# Side-chain replacements in a minibinder against a lipocalin-like protein

Target, a lipocalin-like domain-containing protein from Sphingomonadaceae: MAERFIGEPILADLTDTERFCGSWALVSWERFRDGAFLEYPLGSAPVGLLTYDPAGFMQVQMVARARSLPTFRNPRDAAHASLRDQQPPPAQALELTRAYQSFAGYAGRFEVDEASQVIRHHLWTGIDPRLVAAVQERVYRFVDDDTLILRIRPYPVEGVAHHDVILWRRVTAATLRDADVDRRPISGSDVAT

Starting binder, a 63-residue minibinder: MSRRSRRRLPARVRLTPVGSNEPVVAEVDLYDVELLALVPIDDFGRIDAKVRIAGREYYMRFL

Structure prediction before any mutation:
Amino acid sequence: MAERFIGEPILADLTDTERFCGSWALVSWERFRDGAFLEYPLGSAPVGLLTYDPAGFMQVQMVARARSLPTFRNPRDAAHASLRDQQPPPAQALELTRAYQSFAGYAGRFEVDEASQVIRHHLWTGIDPRLVAAVQERVYRFVDDDTLILRIRPYPVEGVAHHDVILWRRVTAATLRDADVDRRPISGSDVAT
Amino acid sequence: MSRRSRRRLPARVRLTPVGSNEPVVAEVDLYDVELLALVPIDDFGRIDAKVRIAGREYYMRFL
């Protein structure tokens, strides 16, 4: 009797909502076209953090690992520069496009539908204003307690089915120690040159 | 105004010709790229850039 209470944890049937709770590091994001690998939307070594909390909120940021610093000048610097130092508006727009394309981020509430194996994100904010009030559906699968796959169901692009697979690893002390996350700007060691 | 000295703003990009599904990887000078439109592509809030380079139209993504 006593050994049962002390020596063996009772394996609780966690709800999938409870299993989602915590923080998850991005491992990979892959896009497929007609079942064949197409691309890495944020490159082959993206960085990201996804958090679900017990109060029912979620947030995520995903970035390409190496991001170029924009070369365009802020308005204060422009007051002191000749016209030759100013970046033309079209190139500035493209540098902003580069920054935009290398990042995805949004936040909202979540709910889990265990019967369909779908998690729904009810967004209130994101990098694209159209994400406000959007509902994202992700088919989920826990590979184990620390490994999560989120999938976007097949969708047509020019008549060809595409789908996405996003692999997440639960943040632990081992995950933090092994993660090669560079918090400095792109080429941070080169900033001074 | 004379042509500017060629300030270069190189970038590695993936270009998909409009009307094609065969992308190519290239290095382009952003000063030679004309931005035509920004096109939403997924529910993550990501976009493609529709551009013109040397008279041809592409969807462009930075690498």

The site has two main parts. A helical stretch of the target, including Leu94, Thr97, Tyr100 and Gln101, meets several binder strands. The binder loop around residues 42 to 46 reaches a strand surface where the target's Trp29, Tyr106 and Ile152 lie near its Arg31 and Arg138.

All structures and binding effects here come from computer modelling, and none is measured. Each design makes one replacement in the running best, initially the starting binder.

## 1. Phenylalanine 44 to leucine

The binder's loop residue Phe44 touches the target's Trp29, Met62, Tyr106, Arg138, Ile152 and Ile166. With leucine, computed binding goes up, and this becomes the running best.

Leu44 keeps Trp29 and Tyr106 but loses the rest, and binder Asn21 leaves target Arg33. The contacts don't explain the gain, though a smaller hydrophobic group may fit more comfortably.

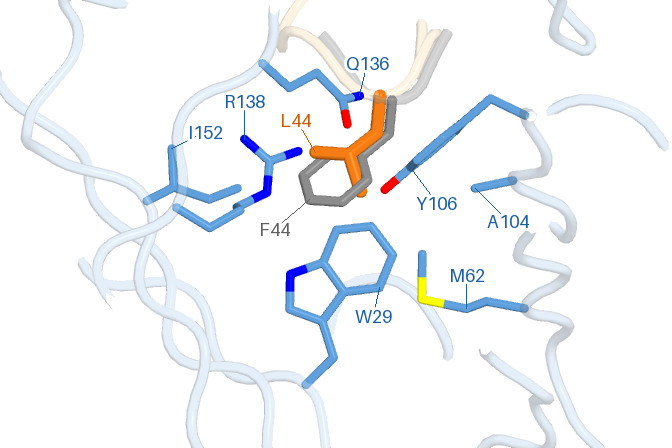
Phenylalanine 44 (old side chain, gray) to leucine (new, orange), with target residues including Trp29, Tyr106 and Ile152 in blue. Throughout, dashed lines are the polar contacts of just the one model drawn; a bond that most other predictions lack is treated as absent in the text.

## 2. Leucine 44 to arginine

Binder Leu44 rests against the target's Trp29 and Tyr106. The arginine version ranks far worse.

No reliable bound arrangement emerges. A positive charge is probably costly in a largely hydrophobic pocket that already has target Arg138 at its edge.

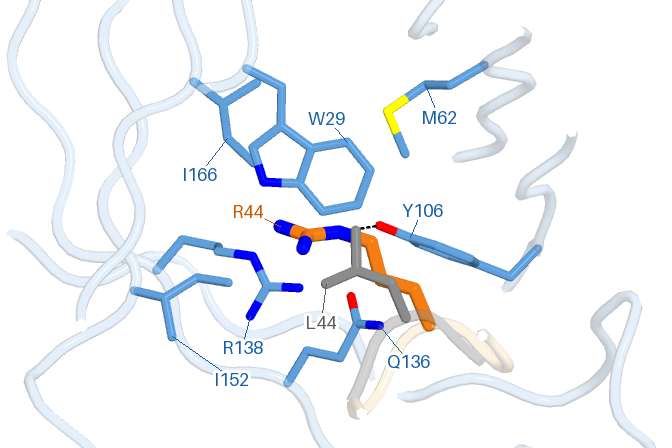
Leucine 44 to arginine, with the target's Trp29, Tyr106 and Arg138.

## 3. Arginine 61 to glutamate

Arg61, on a binder strand, forms a salt bridge with target Glu39 while lying near the like-charged target Arg31. Reversing its charge sends computed binding down.

Glu61 now faces Glu39, turning attraction into likely repulsion, and binder Arg46 ends up near Arg31. The salt bridge seems to outweigh any relief from removing a positive charge here.

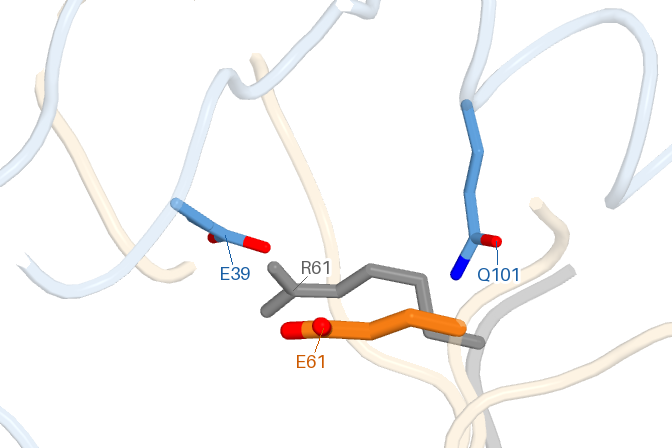
Arginine 61 to glutamate, with the target's Glu39 and Gln101.

## 4. Alanine 49 to valine

The binder's strand residue Ala49 only grazes the target's Thr97 and Gln101. This design ranks worse.

Val49 makes fuller contact with Thr97, to no benefit. Its branched side chain may crowd a spot where strand and helix need to lie close.

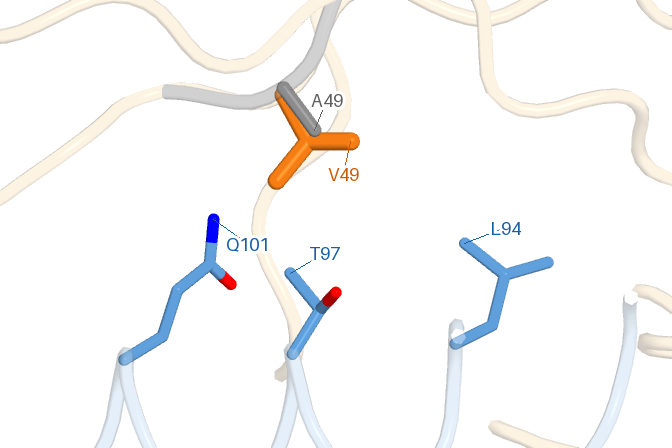
Alanine 49 to valine, with the target's Leu94, Thr97 and Gln101.

## 5. Isoleucine 47 to alanine

On the same binder strand, Ile47 leans on target Tyr100 and has a backbone hydrogen bond with target Gln101. Computed binding rises with alanine, which joins Leu44 in the running best.

The Tyr100 contact disappears and the hydrogen bond survives. Less bulk plausibly lets the strand settle against the helix.

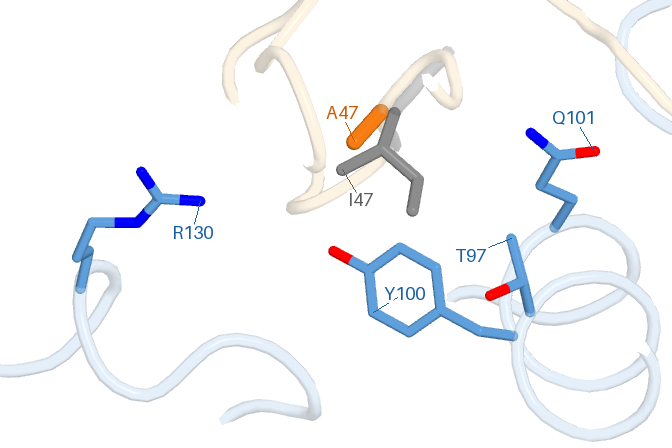
Isoleucine 47 to alanine, with the target's Tyr100 and Gln101.

## 6. Phenylalanine 62 to methionine

Binder Phe62 lies across Leu94, Thr97 and Arg98 of the target helix, with a backbone hydrogen bond to Gln101. Methionine ranks far worse.

Met62 retains all these partners, so the contacts alone don't account for the drop. A flat, rigid ring may cover this surface better than a flexible chain does.

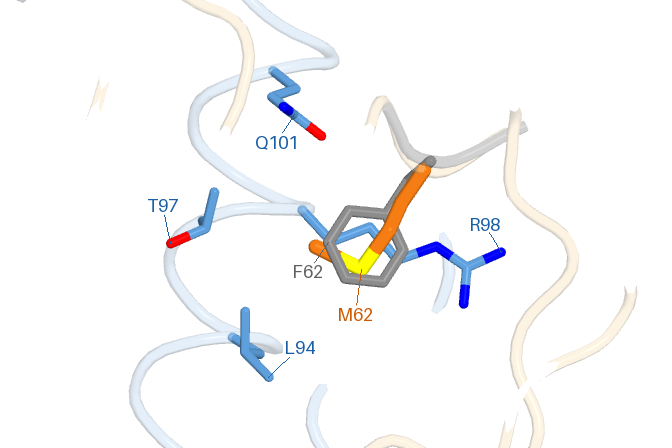
Phenylalanine 62 to methionine, with the target's Leu94, Thr97, Arg98 and Gln101.

## 7. Alanine 49 to valine, alongside Ala47

Binder Ala49 still brushes the target's Thr97 and Gln101, but its neighbor at 47 is now alanine. In this setting, valine sends computed binding sharply down.

Val49 again presses on Thr97, while binder Leu9 loses target Thr71 and binder Pro40 loses target Arg130. Trimming position 47 apparently makes no room at 49, and the extra bulk may nudge other parts of the binder away.

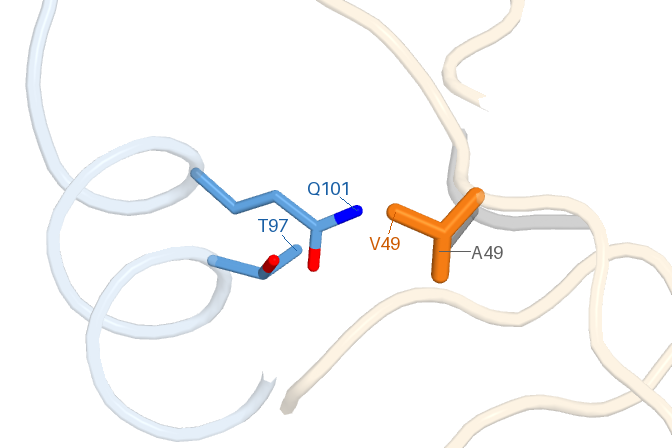
Alanine 49 to valine in the Ala47 binder, with the target's Thr97 and Gln101.

## 8. Arginine 46 to glutamine

In the binder loop, Arg46 touches the target's Trp29, Pro41 and Ala104 and hydrogen-bonds to the backbones of its Pro41 and Gln101. The design ranks better, so Gln46 is carried forward with Leu44 and Ala47.

Gln46 keeps Trp29 and bonds to the backbone of target Phe103 instead. Binder Leu38, Ile41 and Asp42 gain contacts with target Thr97, Val157 and Tyr155, respectively, and binder Arg61 is no longer close to target Arg31. A shorter, neutral side chain probably seats the loop better and eases the local crowding of positive charge.

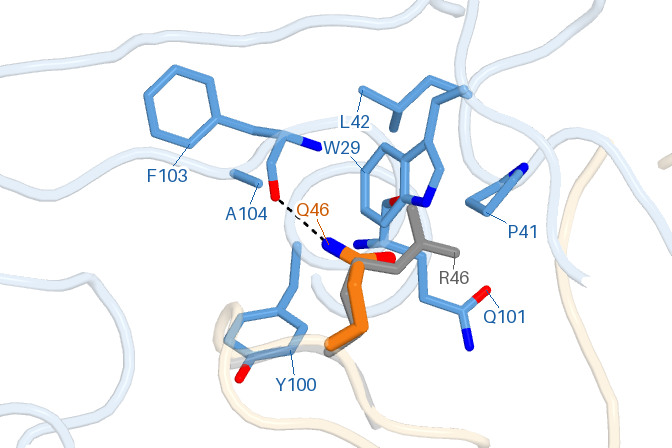
Arginine 46 to glutamine, with the target's Trp29, Pro41, Gln101 and Phe103.

## 9. Valine 33 to phenylalanine

Val33 is among the binder's hydrophobic residues surrounding target Leu94. Computed binding falls steeply with phenylalanine.

The model cannot place this binder with confidence. The ring is likely too large for a cluster that is already filled.

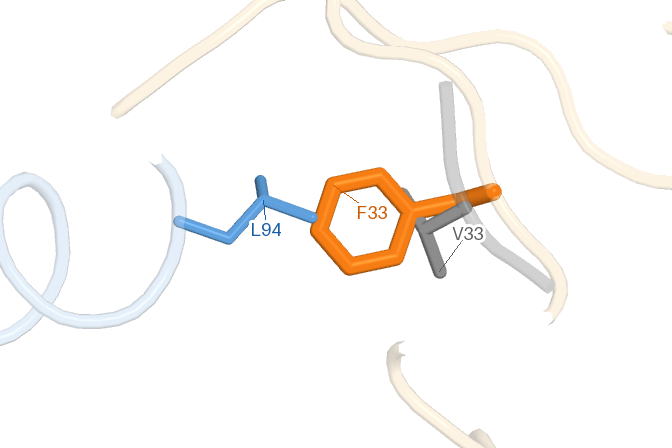
Valine 33 to phenylalanine, overlaid on the earlier design's pose, with the target's Leu94.

## 10. Glycine 45 to isoleucine

Binder Gly45 makes a backbone hydrogen bond with target Tyr100. With isoleucine, the design ranks worse.

The binder shifts: Ile45 loses that bond and reaches the target's Trp29 and Tyr106, while binder Leu44 picks up target Arg130 and Leu131. Binder Asp43 loses its bond to target Gln136, binder Asp42 nears the like-charged target Asp164, and the contacts made by binder Leu38 and Ile41 vanish. The new side chain seems to compete for Leu44's pocket and pull the loop out of register.

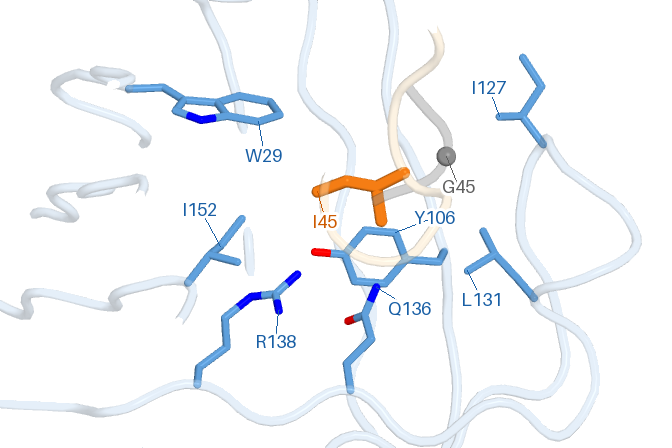
Glycine 45 to isoleucine, with the target's Trp29, Tyr106, Leu131 and Gln136.

## 11. Arginine 4 to isoleucine

Arg4, near the binder's N-terminus, has no lasting contact with the target. Computed binding is essentially unchanged, and the running best keeps arginine.

Ile4 finds no stable partner either, which suggests the position lies outside the interface.

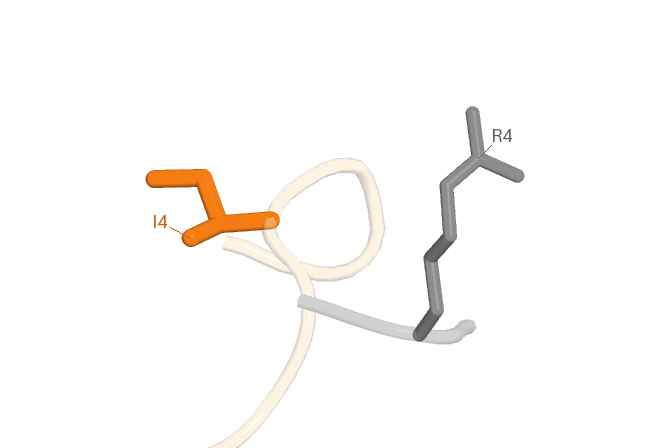
Arginine 4 to isoleucine, with the old binder overlaid on the new pose and no target residue near enough to draw.

## 12. Aspartate 42 to serine

The binder's Asp42 forms a salt bridge with target Arg31 and touches target Tyr155. The serine design ranks far worse.

Its placement on the target is uncertain. Serine is short and uncharged, so the likely cause is the loss of the charge pairing that anchors this end of the loop.

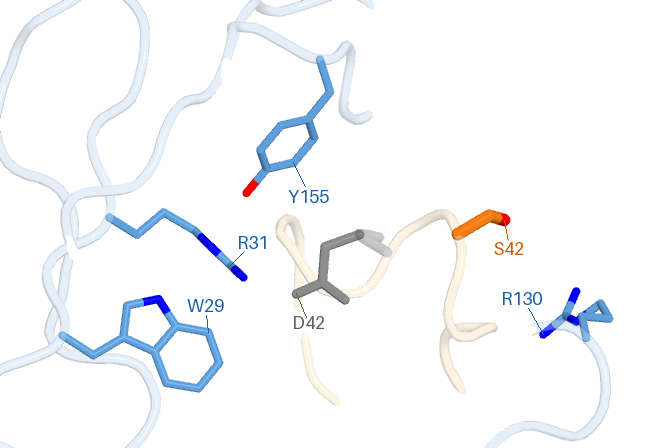
Aspartate 42 to serine, overlaid on the earlier design's pose, with the target's Arg31 and Tyr155.

## 13. Aspartate 43 to glutamine

Binder Asp43 pairs with target Arg138 in a salt bridge and has a backbone hydrogen bond with target Gln136. Glutamine brings computed binding down by a wide margin.

No trustworthy complex is predicted. Glutamine can still hydrogen-bond, but it is longer and neutral, so Arg138 probably needs a true negative partner.

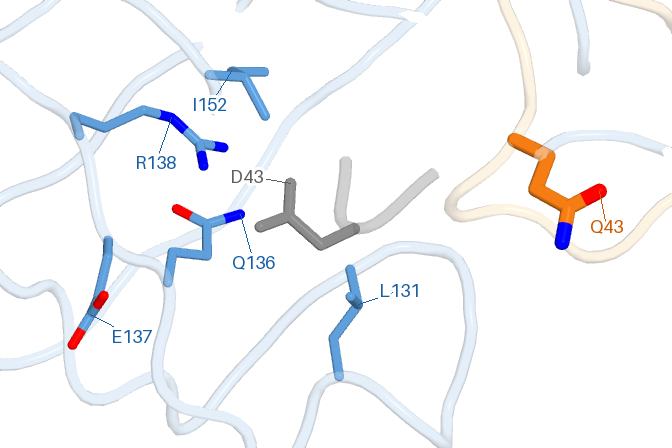
Aspartate 43 to glutamine, overlaid on the earlier design's pose, with the target's Gln136 and Arg138.

## 14. Arginine 4 to serine

Binder Arg4 has no regular partner on the target. The serine version ranks about level with the running best and is not adopted.

Ser4 also stays unengaged, so a small polar group appears to serve as well as a long charged one.

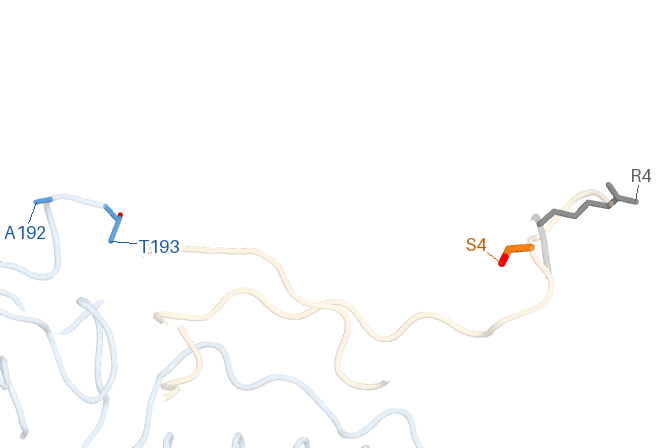
Arginine 4 to serine, with the target's Ala192 and Thr193.

## 15. Asparagine 21 to aspartate

In the running best, the binder's loop residue Asn21 has a backbone hydrogen bond with target Arg33. Computed binding holds steady with aspartate, and Asn21 stays.

Asp21 forms a salt bridge with the same arginine. This may simply trade one polar interaction for another of similar worth, especially if water competes for both.

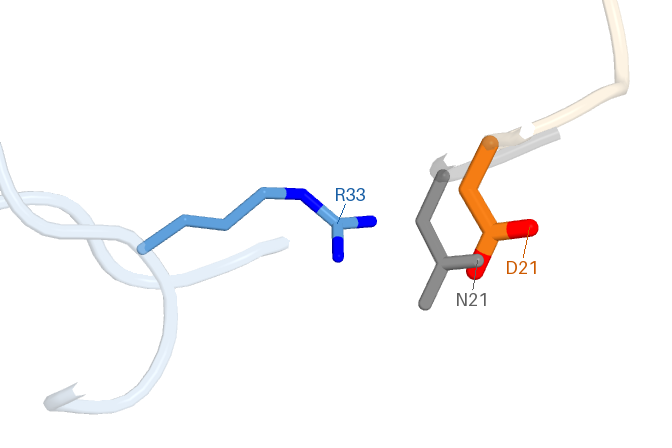
Asparagine 21 to aspartate, with the target's Arg33.

## 16. Glutamate 27 to leucine

Glu27 sits on a binder strand and makes no consistent target contact. Leucine there ranks far worse.

The model finds no convincing way to dock it, and no lost contact explains why. The glutamate might support the binder's own fold or help balance its many arginines.

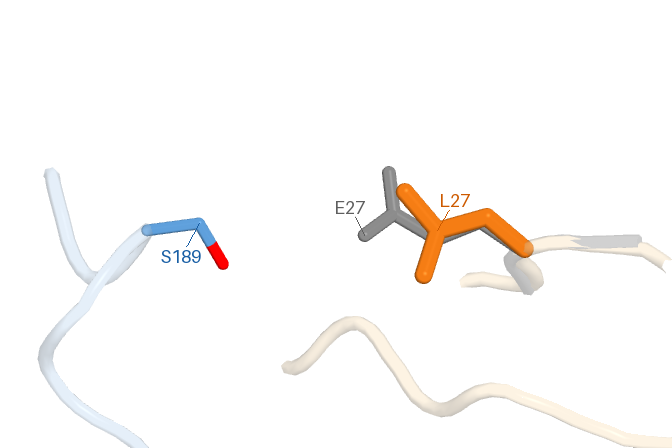
Glutamate 27 to leucine, overlaid on the earlier design's pose, with the target's Ser189.

## 17. Arginine 4 to leucine

The binder's Arg4 forms no persistent link to the target. Leucine makes no real difference to the ranking and is not kept.

Leu4 gains no lasting contact. Together with isoleucine and serine, this suggests that side-chain chemistry matters little here.

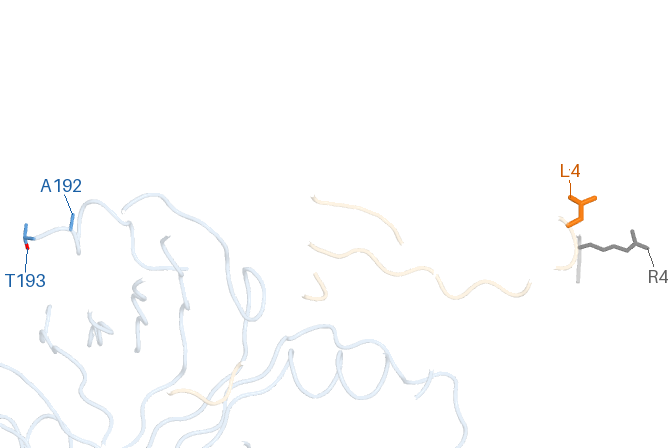
Arginine 4 to leucine, with the target's Ala192 and Thr193.

## 18. Valine 51 to tryptophan

Val51 shares a binder strand with Ala47 and Ala49 and only skims target Leu94. Computed binding drops heavily with tryptophan.

The bound position is no longer well defined. The large indole probably clashes with the target helix or disturbs the binder's own packing.

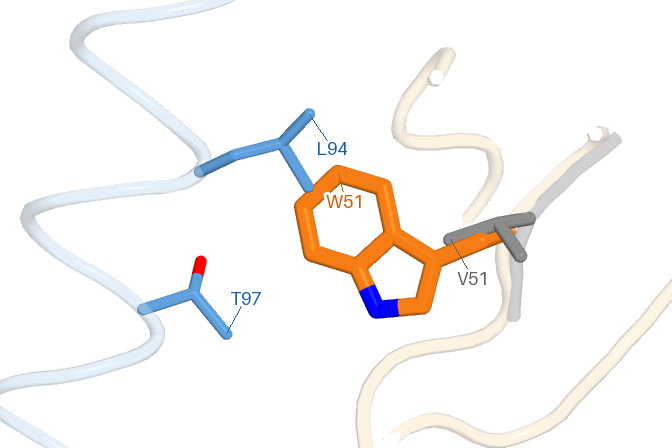
Valine 51 to tryptophan, overlaid on the earlier design's pose, with the target's Leu94 and Thr97.

## What this target wants from a binder

The overall best is design 8: MSRRSRRRLPARVRLTPVGSNEPVVAEVDLYDVELLALVPIDDLGQADAKVRIAGREYYMRFL

It combines phenylalanine 44 to leucine, arginine 46 to glutamine and isoleucine 47 to alanine. It ranks far better than the starting binder, and its interface is predicted with confidence.

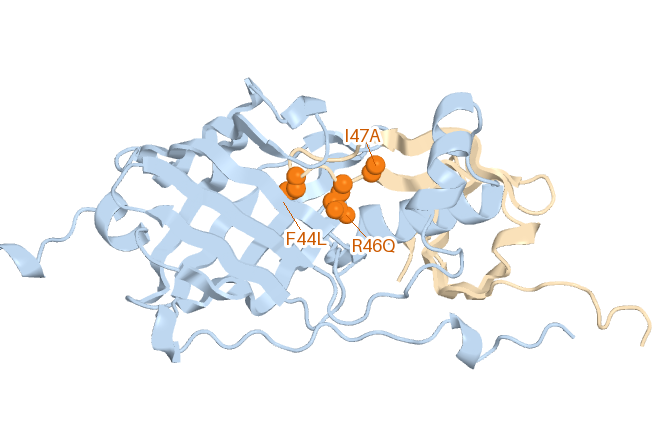
The whole final complex, with the target pale blue, the binder pale orange and side chains that differ from the start as orange spheres.

In the binder loop, the predictions favor aspartates at 42 and 43, facing the target's Arg31 and Arg138. Position 44 does best with leucine, a medium-sized hydrophobic residue, against the target's Trp29, Tyr106 and Ile152. Glycine at 45 and neutral glutamine at 46 support hydrogen bonds to the target's Tyr100 and Phe103.

Along the target helix, the predictions favor alanines at binder positions 47 and 49, valines at 33 and 51 near target Leu94, and an aromatic ring at 62. Binder position 61 does better with a positive charge than a negative one opposite target Glu39. Position 4 tolerates every replacement tried, and 21 accepts asparagine or aspartate.

The changes to avoid, on these predictions, are neutralizing either loop aspartate, putting arginine in the pocket at 44, reversing the charge at 61, giving up the ring at 62, and adding bulk at 33, 45, 49 or 51. Glu27 is also worth keeping, although it has no regular target partner. Extra contacts are an unreliable guide here, since every retained replacement makes a side chain smaller.